The target is a halobacterial output domain-containing protein from Halobacteriales, and the sequence shown may be one domain of it: MYEYELDDDEPPSEGIPMVVAAVEDCSLTEMTQLGKRIDPDALNRLLEEAPDDEMRVRFRYSGYGVSVTCDEVRVDEAPADFP

The binder is an antibody Fv, with residues numbered sequentially along each chain, and it starts as: VH: DVQLQESGPSLVKPSQTLSLTCSVTGDSITSDDWSWIRKFPGNRLEYMGYVSYSGGTVYNPSLKSRISITRDTSKNQYYLDLNSVTTEDTATYYCANGGLRYWGQGTLVTVSA VL: DIVLTQSPATLSVTPGNSVSLSCRASQSLKLFAHWYQQKSHESPRLLIKYLIVQVSGIPSRFRGRGRGTRFRLSINSVETEDFGMYFCQQSASPIYTFGGGTKLEIK

Modelled complex:
């Protein structure tokens, strides 16, 4: 489990691929685009408008389980049998 | 199990060129970027620059045109040349990979008349 | 240059107690902060990469966290082998910079 606290001006859609790339130790250019998994603008608007920690969005991205709020990105390692 | 080892002189006179070799084992130097770092007396660390996996270089502006980092892929070695040294270049010199995960043992280079 | 300021310069601790080492950057680093340990006559050892990612083989008592310009390395239940120098480092710029270090010593 990796937990990253977003900066005030850091949108969740930018934080998610950055955390996953850090865990993979790879460049952002090698990452699957977030937009193929979830609409980044819609995600950012949804989380911005929600009360703190009352909205948590969960999805799979790049073989990891991602859980995100307006303040935090959490990344779990996927099971070994997932691509 | 990447291993790095610095080699070169331990004493260099002012105005001369400091030349060091880093020998890399356990991986090909074309698979990573390769850095030089130095530690001054008083525990200050300075990142000097790197040579990339493709052979390009990036240098600390504080070293300006005095620094050259080169490599020889057939020997799996890369090199530091630092021109026109002064006593302020006295430091322990380390080679390391680009992510600074793997480091050599370090070699103390003293610049003295 | 991105300036990293570490505090305190020296931290005395009794083994078994927990400590937190601080690093402050002149600009936000996001995830591009890293922590190293260096013992006498040894090379630096990478402990934490990208703020929060523990390097393979590093004991779980070492944890990184931070936000914006403020970063911390926590050591839970300090062991005698943990004494030595600790450095933070940024990779947000192509030319990396290091903090001035914190010496962790036995109380």
């Amino acid at each position: 489990m990796y937990e990253y606290e977003l900066d005030d001006d850091e949108p969740p859609s930018e934080g998610i691929p950055m955390v996953v790339a850090a865990v993979e130790d790879c460049s952002l250019t090698e990452m699957t685009q977030l937009g193929k998994r979830i609409d980044p603008d819609a995600l950012n608007r949804l989380l911005e408008e929600a009360p703190d920690d009352e909205m948590r969005v969960r999805f799979r991205y790049s073989g990891y389980g991602v859980s995100v709020t307006c303040d935090e990105v959490r990344v779990d390692e996927a099971p070994a049998d997932f691509p | 199990d990447v291993q790095l080892q610095e080699s070169g002189p331990s004493l260099v006179k002012p105005s001369q060129t400091l030349s060091l070799t880093c020998s890399v084992t356990g991986d090909s130097i074309t698979s990573d970027d390769w850095s030089w770092i130095r530690k001054f007396p008083g525990n200050r660390l300075e990142y000097m620059g790197y040579v990339s996996y493709s052979g390009g270089t990036v240098y600390n502006p504080s070293l300006k045109s005095r620094i050259s980092i080169t490599r020889d892929t057939s020997k799996n070695q890369y090199y530091l040349d630092l021109n026109s040294v002064t006593t302020e270049d006295t430091a322990t010199y380390y080679c390391a990979n680009g992510g600074l995960r793997y480091w050599g043992q370090g070699t103390l280079v003293t610049v003295s008349a | 240059d991105i300036v990293l300021t570490q505090s305190p310069a020296t931290l005395s601790v009794t083994p078994g107690n927990s400590v937190s080492l601080s690093c402050r950057a002149s600009q936000s680093l996001k995830l591009f902060a890293h922590w190293y340990q260096q013992k006498s006559h040894e090379s630096p050892r990478l402990l934490i990469k990208y703020l929060i990612v523990q390097v393979s083989g590093i004991p779980s008592r070492f944890r990184g966290r931070g936000r914006g310009t403020r970063f911390r390395l926590s050591i839970n239940s300090v062991e005698t082998e943990d004494f030595g120098m600790y450095f933070c480092q940024q990779s947000a710029s192509p030319i990396y910079t290091f903090g001035g270090g914190t010496k962790l010593e036995i109380k």

Every structure and every outcome described here is computed, not measured.

Trial 1 takes the starting design as the running best and makes two edits in the light chain: K30G in CDR-L1 and I52L in CDR-L2. The pair comes out far behind in the prediction, so the starting design stays. Light Lys30 lies against target Met18, and light Ile52 sits against target Tyr2 and Tyr4. With both changed, the model no longer places the binder with confidence, so no new contacts can be read. Glycine has no side chain with which to cover Met18, which may be part of the reason; the trial does not separate the two edits.

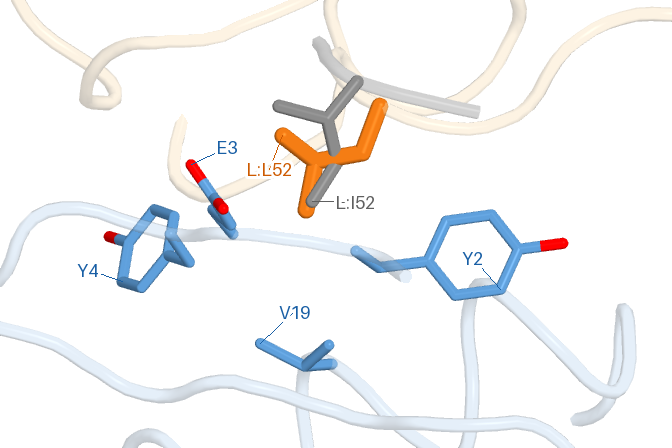
Light I52L near target Tyr2, Glu3, Tyr4 and Val19, with the old side chain in gray, the new one in orange and the target's residues in blue. Dashes in these pictures mark polar contacts in a single prediction; the description keeps to bonds found in a majority of the models.

Trial 2 edits the light chain at three places: L51A and V53I in CDR-L2, and S93G in CDR-L3. This version also falls far behind in the prediction, and the running best is unchanged. Light Leu51 rests on target Tyr4, and light Val53 touches target Tyr2, Ala22 and Val23, while light Ser93 has no lasting contact. The new placement is too uncertain to interpret. Alanine offers much less surface to Tyr4 than leucine, a plausible but unisolated cause.

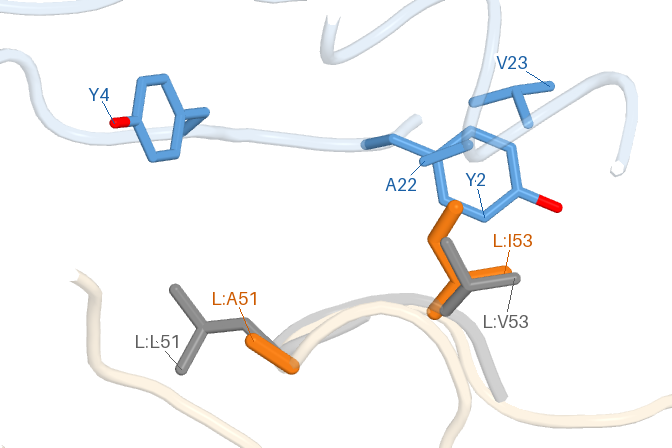
Light V53I and L51A, with target Tyr2, Tyr4, Ala22 and Val23.

Trial 3 puts tyrosine at two light-chain positions, with K30Y in CDR-L1 and K49Y in the framework. The prediction places it far behind, and the starting design is kept. Light Lys30 covers target Met18, and light Lys49 forms a salt bridge with target Asp25. Once both lysines are gone, the model finds no placement it trusts. Tyrosine carries no positive charge to pair with Asp25, so losing that salt bridge probably hurts, though the share of each edit is unknown.

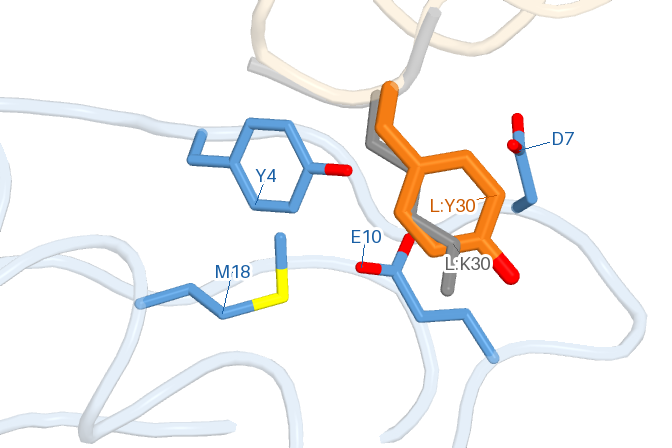
Light K30Y beside target Tyr4, Asp7, Glu10 and Met18.

Trial 4 combines heavy Y53S in CDR-H2 with light S28K in CDR-L1 and light A92L in CDR-L3. It comes out ahead in the prediction and becomes the running best, with all three edits carried forward. Light Ser28 makes a hydrogen bond to target Asp7; Lys28 instead lies against Asp7 and forms salt bridges with Asp7 and Asp9. Light Arg67 gains a salt bridge with Asp7 but gives up its hydrogen bond to the backbone of target Leu6. The edited positions heavy 53 and light 92 have no lasting contact before or after. A positive charge facing two acidic residues is the likeliest contributor, though the others cannot be ruled out.

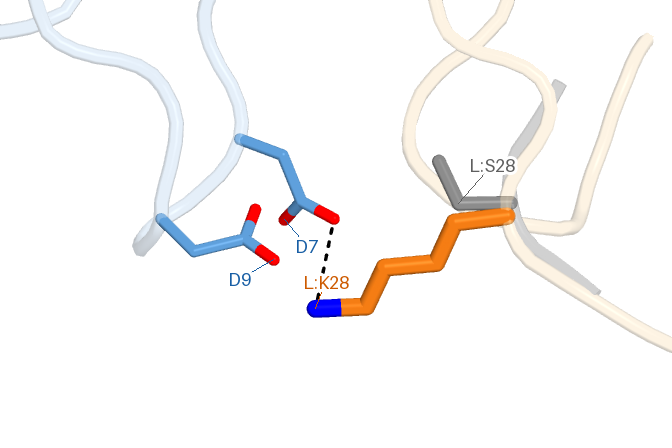
Light S28K, with target Asp7 and Asp9.

Trial 5 changes two CDR-L1 residues in the light chain, K30P and F32I. It comes out behind in the prediction, and the running best holds. Both original side chains lie on target Met18. Pro30 only grazes target Tyr4, Glu10 and Met18, and Ile32 has no lasting contact. Nearby, light Lys28 no longer lies against Asp7, and light Ile52 loses both Tyr2 and Tyr4, while light Tyr50 gains a hydrogen bond to target Asp25. The lost cover over Met18 probably outweighs that gain.

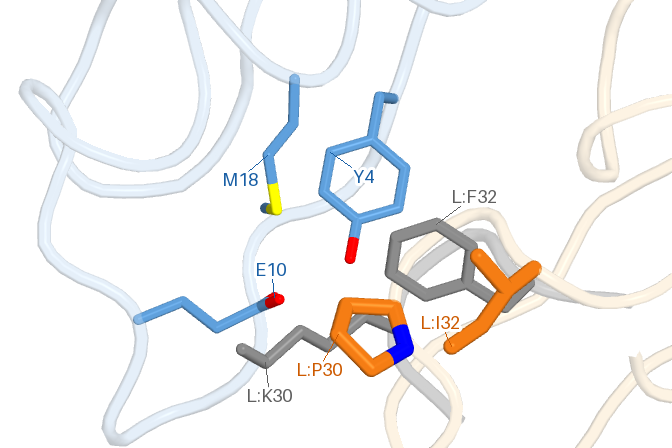
Light K30P and F32I, with target Tyr4, Glu10 and Met18.

Trial 6 trims three light-chain side chains or alters their shape: F32L in CDR-L1, and L51T and I52V in CDR-L2. It lands far behind in the prediction, leaving the running best in place. Leu32 loses Phe32's contact with target Met18, and Thr51 loses Leu51's contact with target Tyr4. Val52 makes only slight contact with target Tyr2 and Glu3, where Ile52 sat firmly on Tyr2 and Tyr4. Light Arg67 gains a salt bridge with target Glu5, which does not rescue the design. The shared pattern is a loss of nonpolar contact, likely because the new side chains fill less space.

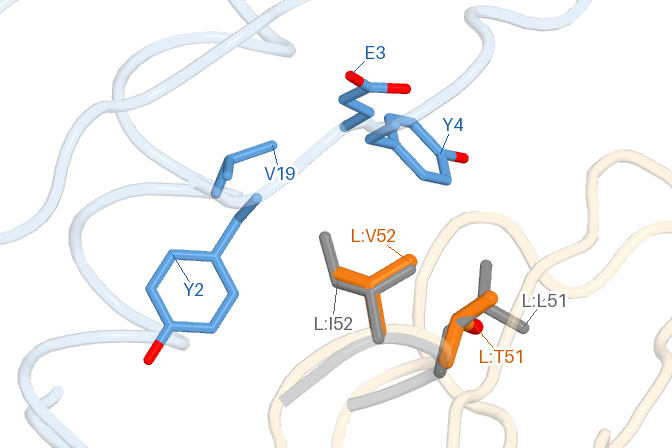
Light I52V and L51T, with target Tyr2, Glu3, Tyr4 and Val19.

Trial 7 makes two CDR-L1 edits in the light chain, K28S and K30R. The result is behind in the prediction, and neither edit is kept. Ser28 returns to a single hydrogen bond with target Asp7, giving up Lys28's salt bridges with Asp7 and Asp9, and light Arg67 loses its own salt bridge with Asp7. Arg30 keeps the positive charge but lies against target Glu10 instead of Met18. Less charge pairing with the acidic loop is a reasonable explanation, with the shift at position 30 possibly adding to it.

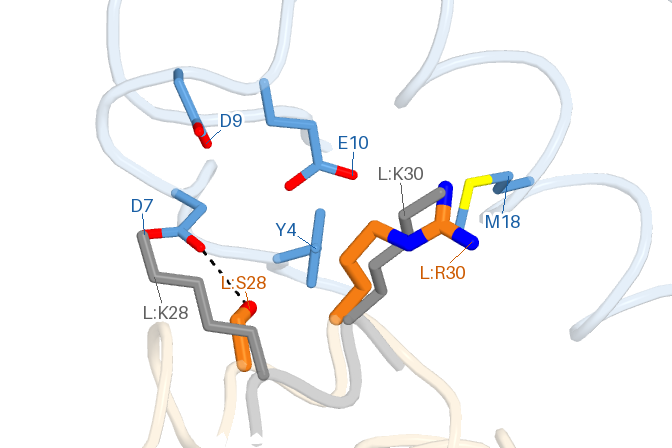
Light K30R and K28S, with target Tyr4, Asp7, Asp9, Glu10 and Met18.

Trial 8 pairs heavy D33S in CDR-H1 with light K28S in CDR-L1. It, too, comes out behind in the prediction, so the running best stays. Heavy position 33 has no lasting contact with either residue. Light Ser28 again keeps only a hydrogen bond to target Asp7, and light Arg67 trades its salt bridge with Asp7 for a hydrogen bond to the backbone of target Leu6. Light Lys30 also reaches Glu10. The uncharged serine probably serves the acidic loop less well than lysine, although the heavy-chain edit is not excluded.

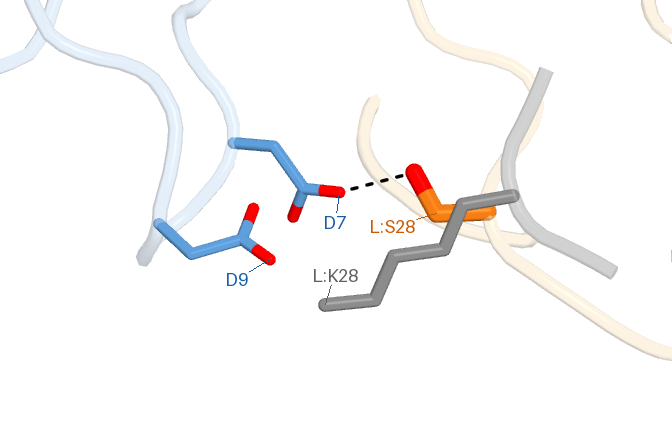
Light K28S, with target Asp7 and Asp9.

Trial 9 edits the light chain twice, F32Y in CDR-L1 and V53I in CDR-L2. It moves ahead in the prediction and is the new running best, so Tyr32 and Ile53 are carried forward. Tyr32 stays on target Met18 as Phe32 did, and Ile53 keeps Val53's contacts with target Tyr2, Ala22 and Val23. Light Arg67 gains a salt bridge with target Glu5. Isoleucine is slightly larger than valine and may fill its nonpolar site better; the gain belongs to the pair.

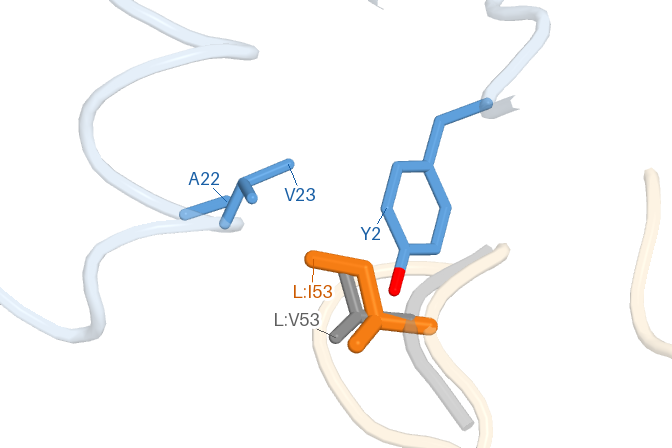
Light V53I, with target Tyr2, Ala22 and Val23.

Trial 10 replaces three light-chain residues: K28A and L31I in CDR-L1, and I53L in CDR-L2. It drops far behind in the prediction, and the running best is retained. Ala28 only brushes target Asp7, and the salt bridges of Lys28 with Asp7 and Asp9 disappear, as does light Arg67's with Asp7. Ile31 gains target Tyr2 and keeps Tyr4, Met18 and Val19, but loses Ala22. Leu53 keeps Tyr2 alone, without Ala22 or Val23, and light Ile52 loses Tyr4. The backbone of light Tyr50 gains a hydrogen bond to Tyr2. Lost charge and lost nonpolar contact both fit the result.

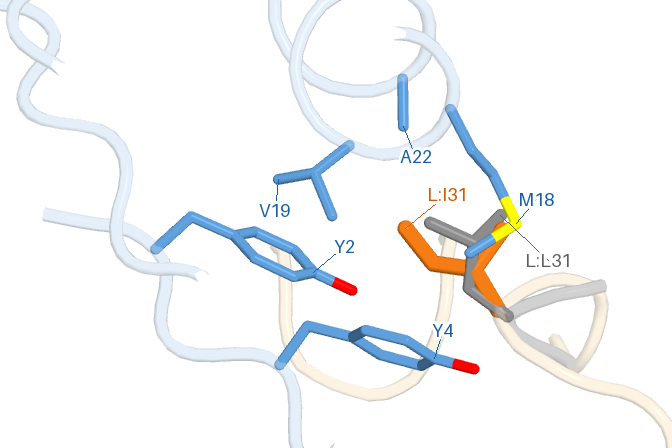
Light L31I, with target Tyr2, Tyr4, Met18, Val19 and Ala22.

Trial 11 changes the light chain at Y32F in CDR-L1 and at Y50F and I53P in CDR-L2. The prediction puts it far behind, so nothing is carried forward. Phe32 still covers target Met18, and Phe50 still touches target Ala22, with its backbone adding a hydrogen bond to target Tyr2. Pro53, however, has no lasting contact, where Ile53 reached Tyr2, Ala22 and Val23, and light Ile52 loses Tyr4. The smaller, rigid proline is the likeliest problem, since the other two edits keep their nonpolar contacts.

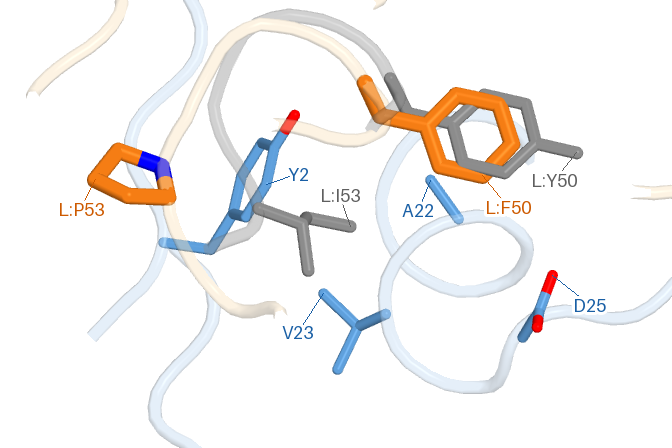
Light Y50F and I53P, with target Tyr2, Ala22, Val23 and Asp25.

Trial 12 alters light K28S and Y32F in CDR-L1 and light V55A in CDR-L2. It comes out far behind in the prediction, and the running best remains. Ser28 swaps two salt bridges for one hydrogen bond to target Asp7, while Phe32 keeps target Met18. Position 55 has no lasting contact either way. Light Arg67 loses its salt bridges with Glu5 and Asp7, gaining a hydrogen bond to the backbone of Leu6, and light Leu31 loses Ala22. Weaker charge pairing is the clearest change that could explain the drop.

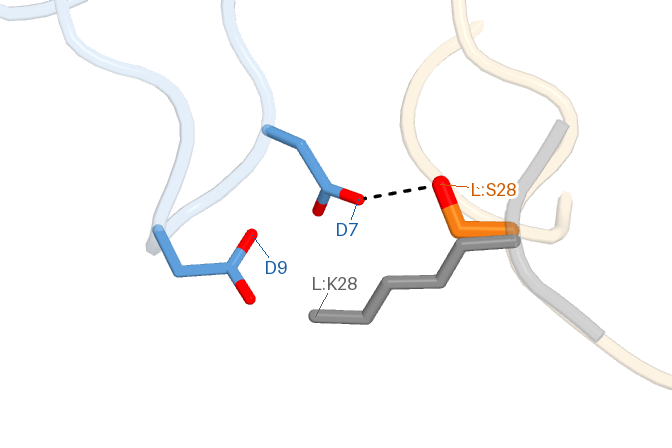
Light K28S, with target Asp7 and Asp9.

Trial 13 brings together light K30F and L31Q in CDR-L1 and light Y50N in CDR-L2. This combination finishes far behind in the prediction, and the running best is unaffected. Lys30 covers target Met18, Leu31 spans target Tyr4, Met18, Val19 and Ala22, and Tyr50 touches Ala22. The model gives no trustworthy placement for the edited binder. Polar glutamine and asparagine are poor matches for these largely nonpolar surroundings, which may explain some of the loss.

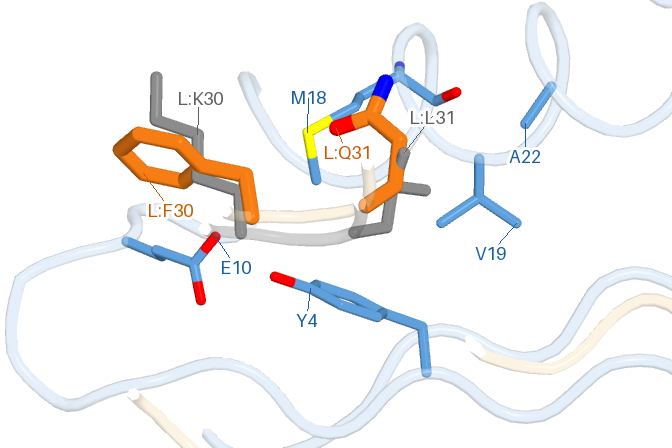
Light L31Q and K30F, laid onto the earlier design's pose, with target Tyr4, Glu10, Met18, Val19 and Ala22.

Trial 14 makes two light-chain edits in CDR-L3, P94E and Y96F. It comes out level in the prediction, so the running best is not replaced. Neither position has a lasting contact with the target before or after the change, which agrees with the lack of a clear effect.

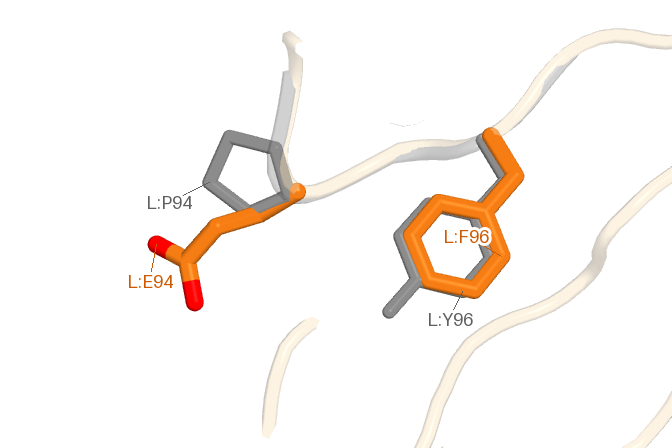
Light P94E and Y96F, with no target residue close enough to be drawn.

Trial 15 substitutes light L31H in CDR-L1 together with light L51I and I52T in CDR-L2. It ends far behind in the prediction, and the running best carries on. Leu31 covers target Tyr4, Met18, Val19 and Ala22; Leu51 rests on Tyr4; Ile52 sits on Tyr2 and Tyr4. No reliable placement emerges after the edits. Histidine and threonine are more polar than the residues they replace, a likely handicap here, but the three effects cannot be separated.

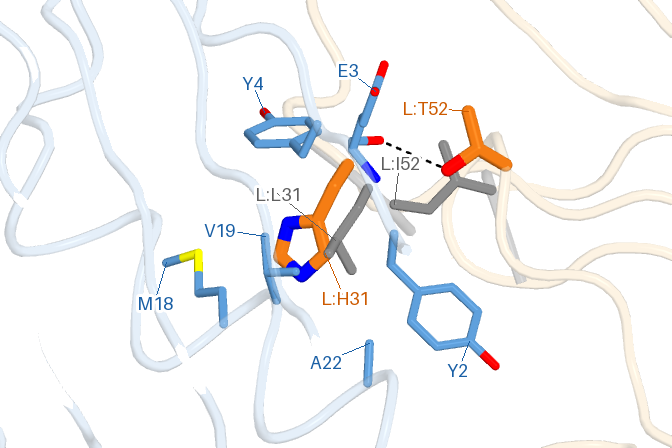
Light L31H and I52T, with target Tyr2, Glu3, Tyr4, Met18, Val19 and Ala22.

Trial 16 edits CDR-L1 of the light chain at K28M and Y32E. It comes out behind in the prediction and is set aside. Met28 lies against target Asp7 and Glu10 but cannot form Lys28's salt bridges with Asp7 and Asp9. Glu32 loses Tyr32's contact with target Met18. Light Leu31 also loses Ala22, and light Arg67 loses its salt bridge with Glu5. Removing a positive charge and adding a negative one probably suits this acidic target poorly.

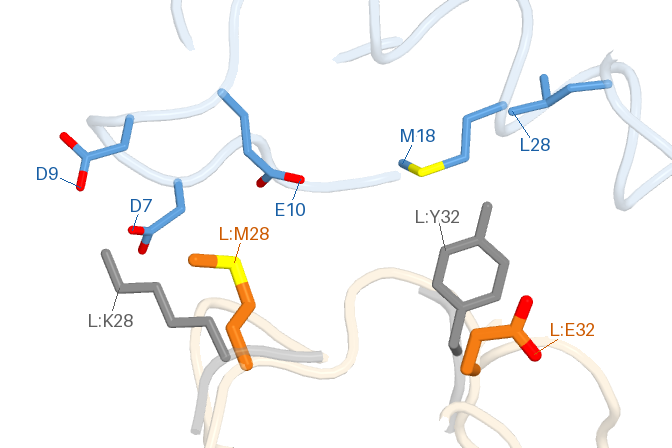
Light K28M and Y32E, with target Asp7, Asp9, Glu10, Met18 and Leu28.

Trial 17 joins heavy D33N in CDR-H1 to light A33L in CDR-L1 and light Y96F in CDR-L3. It comes out ahead in the prediction, becomes the running best, and passes on all three edits. None of these positions has a lasting contact with the target, before or after, so the contacts do not explain the gain, and no single edit can be credited.

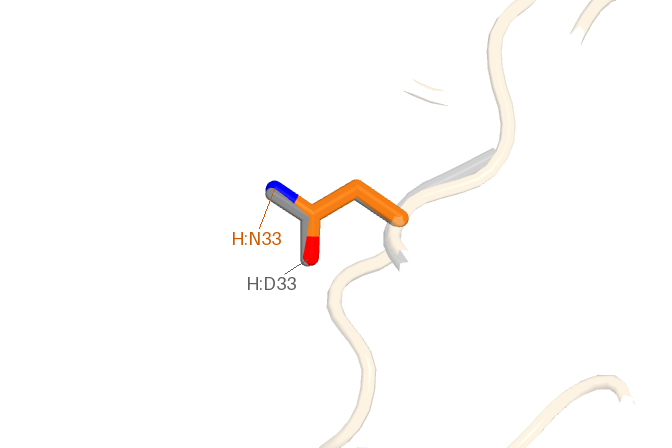
Heavy D33N, with no target residue close enough to be drawn.

Trial 18 changes light K30Y in CDR-L1 and light Y50H and I52P in CDR-L2. The prediction sets it far behind, and the running best stands. Lys30 covers target Met18, Tyr50 touches target Ala22, and Ile52 sits on target Tyr2 and Tyr4. The edited binder has no dependable modelled placement. Proline is smaller than isoleucine and probably covers the two tyrosines less well, though any of the three edits could contribute.

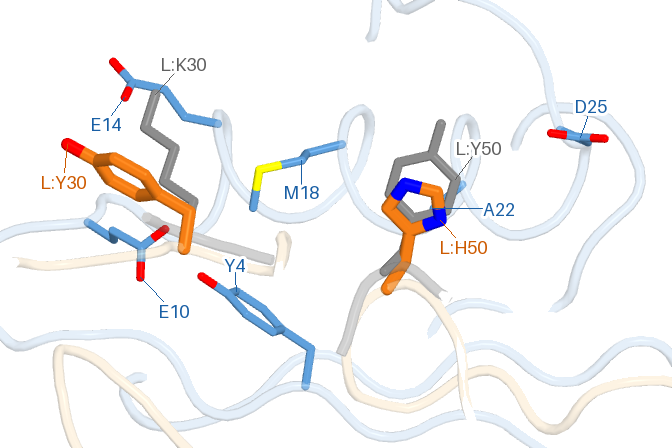
Light K30Y and Y50H, with target Tyr4, Glu10, Glu14, Met18, Ala22 and Asp25.

The overall best is the design from trial 17, which comes out far ahead of the starting design in the prediction. It carries heavy D33N and Y53S, and light S28K, F32Y, A33L, V53I, A92L and Y96F: VH: DVQLQESGPSLVKPSQTLSLTCSVTGDSITSDNWSWIRKFPGNRLEYMGYVSSSGGTVYNPSLKSRISITRDTSKNQYYLDLNSVTTEDTATYYCANGGLRYWGQGTLVTVSA VL: DIVLTQSPATLSVTPGNSVSLSCRASQKLKLYLHWYQQKSHESPRLLIKYLIIQVSGIPSRFRGRGRGTRFRLSINSVETEDFGMYFCQQSLSPIFTFGGGTKLEIK

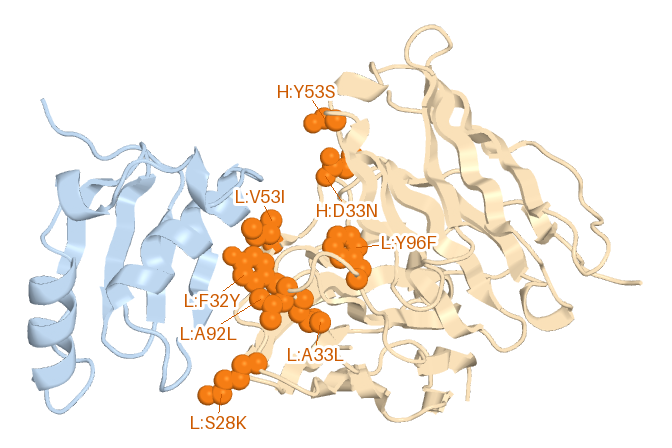
The whole final complex, with the target in pale blue, the binder in pale orange and the side chains that differ from the start as orange spheres.

What this target wants, as far as the predictions show, is a light chain that joins positive charge to a nonpolar patch. The modelled contacts come from CDR-L1, CDR-L2 and two framework residues, with none from the heavy chain.

At light 28, facing target Asp7 and Asp9, the predictions favor lysine. Serine, alanine and methionine all appear in designs that fall behind, always alongside other edits. Light Arg67 and Lys49 add salt bridges with Glu5 and Asp7 and with Asp25; Arg67 is never edited, and Lys49 only once, in company.

Around target Tyr2, Tyr4, Met18, Val19, Ala22 and Val23, the predictions favor nonpolar side chains that fill the space. Light Leu31, Leu51 and Ile52 are best left alone, since every design that changes them falls far behind, even when the replacement is also nonpolar. Light 53 suits valine or isoleucine; leucine keeps fewer contacts and proline none. Light 32 favors an aromatic ring over Met18, while isoleucine, leucine and glutamate lose that contact. Light Lys30 and Tyr50 also look worth keeping, though their replacements are never tested alone.

The things to avoid are negative charge near the acidic loop, polar or undersized residues in the nonpolar patch, and proline at light 30, 52 or 53. Positions without target contact can still matter, as trial 17 suggests, but the contacts offer no rule for choosing those edits.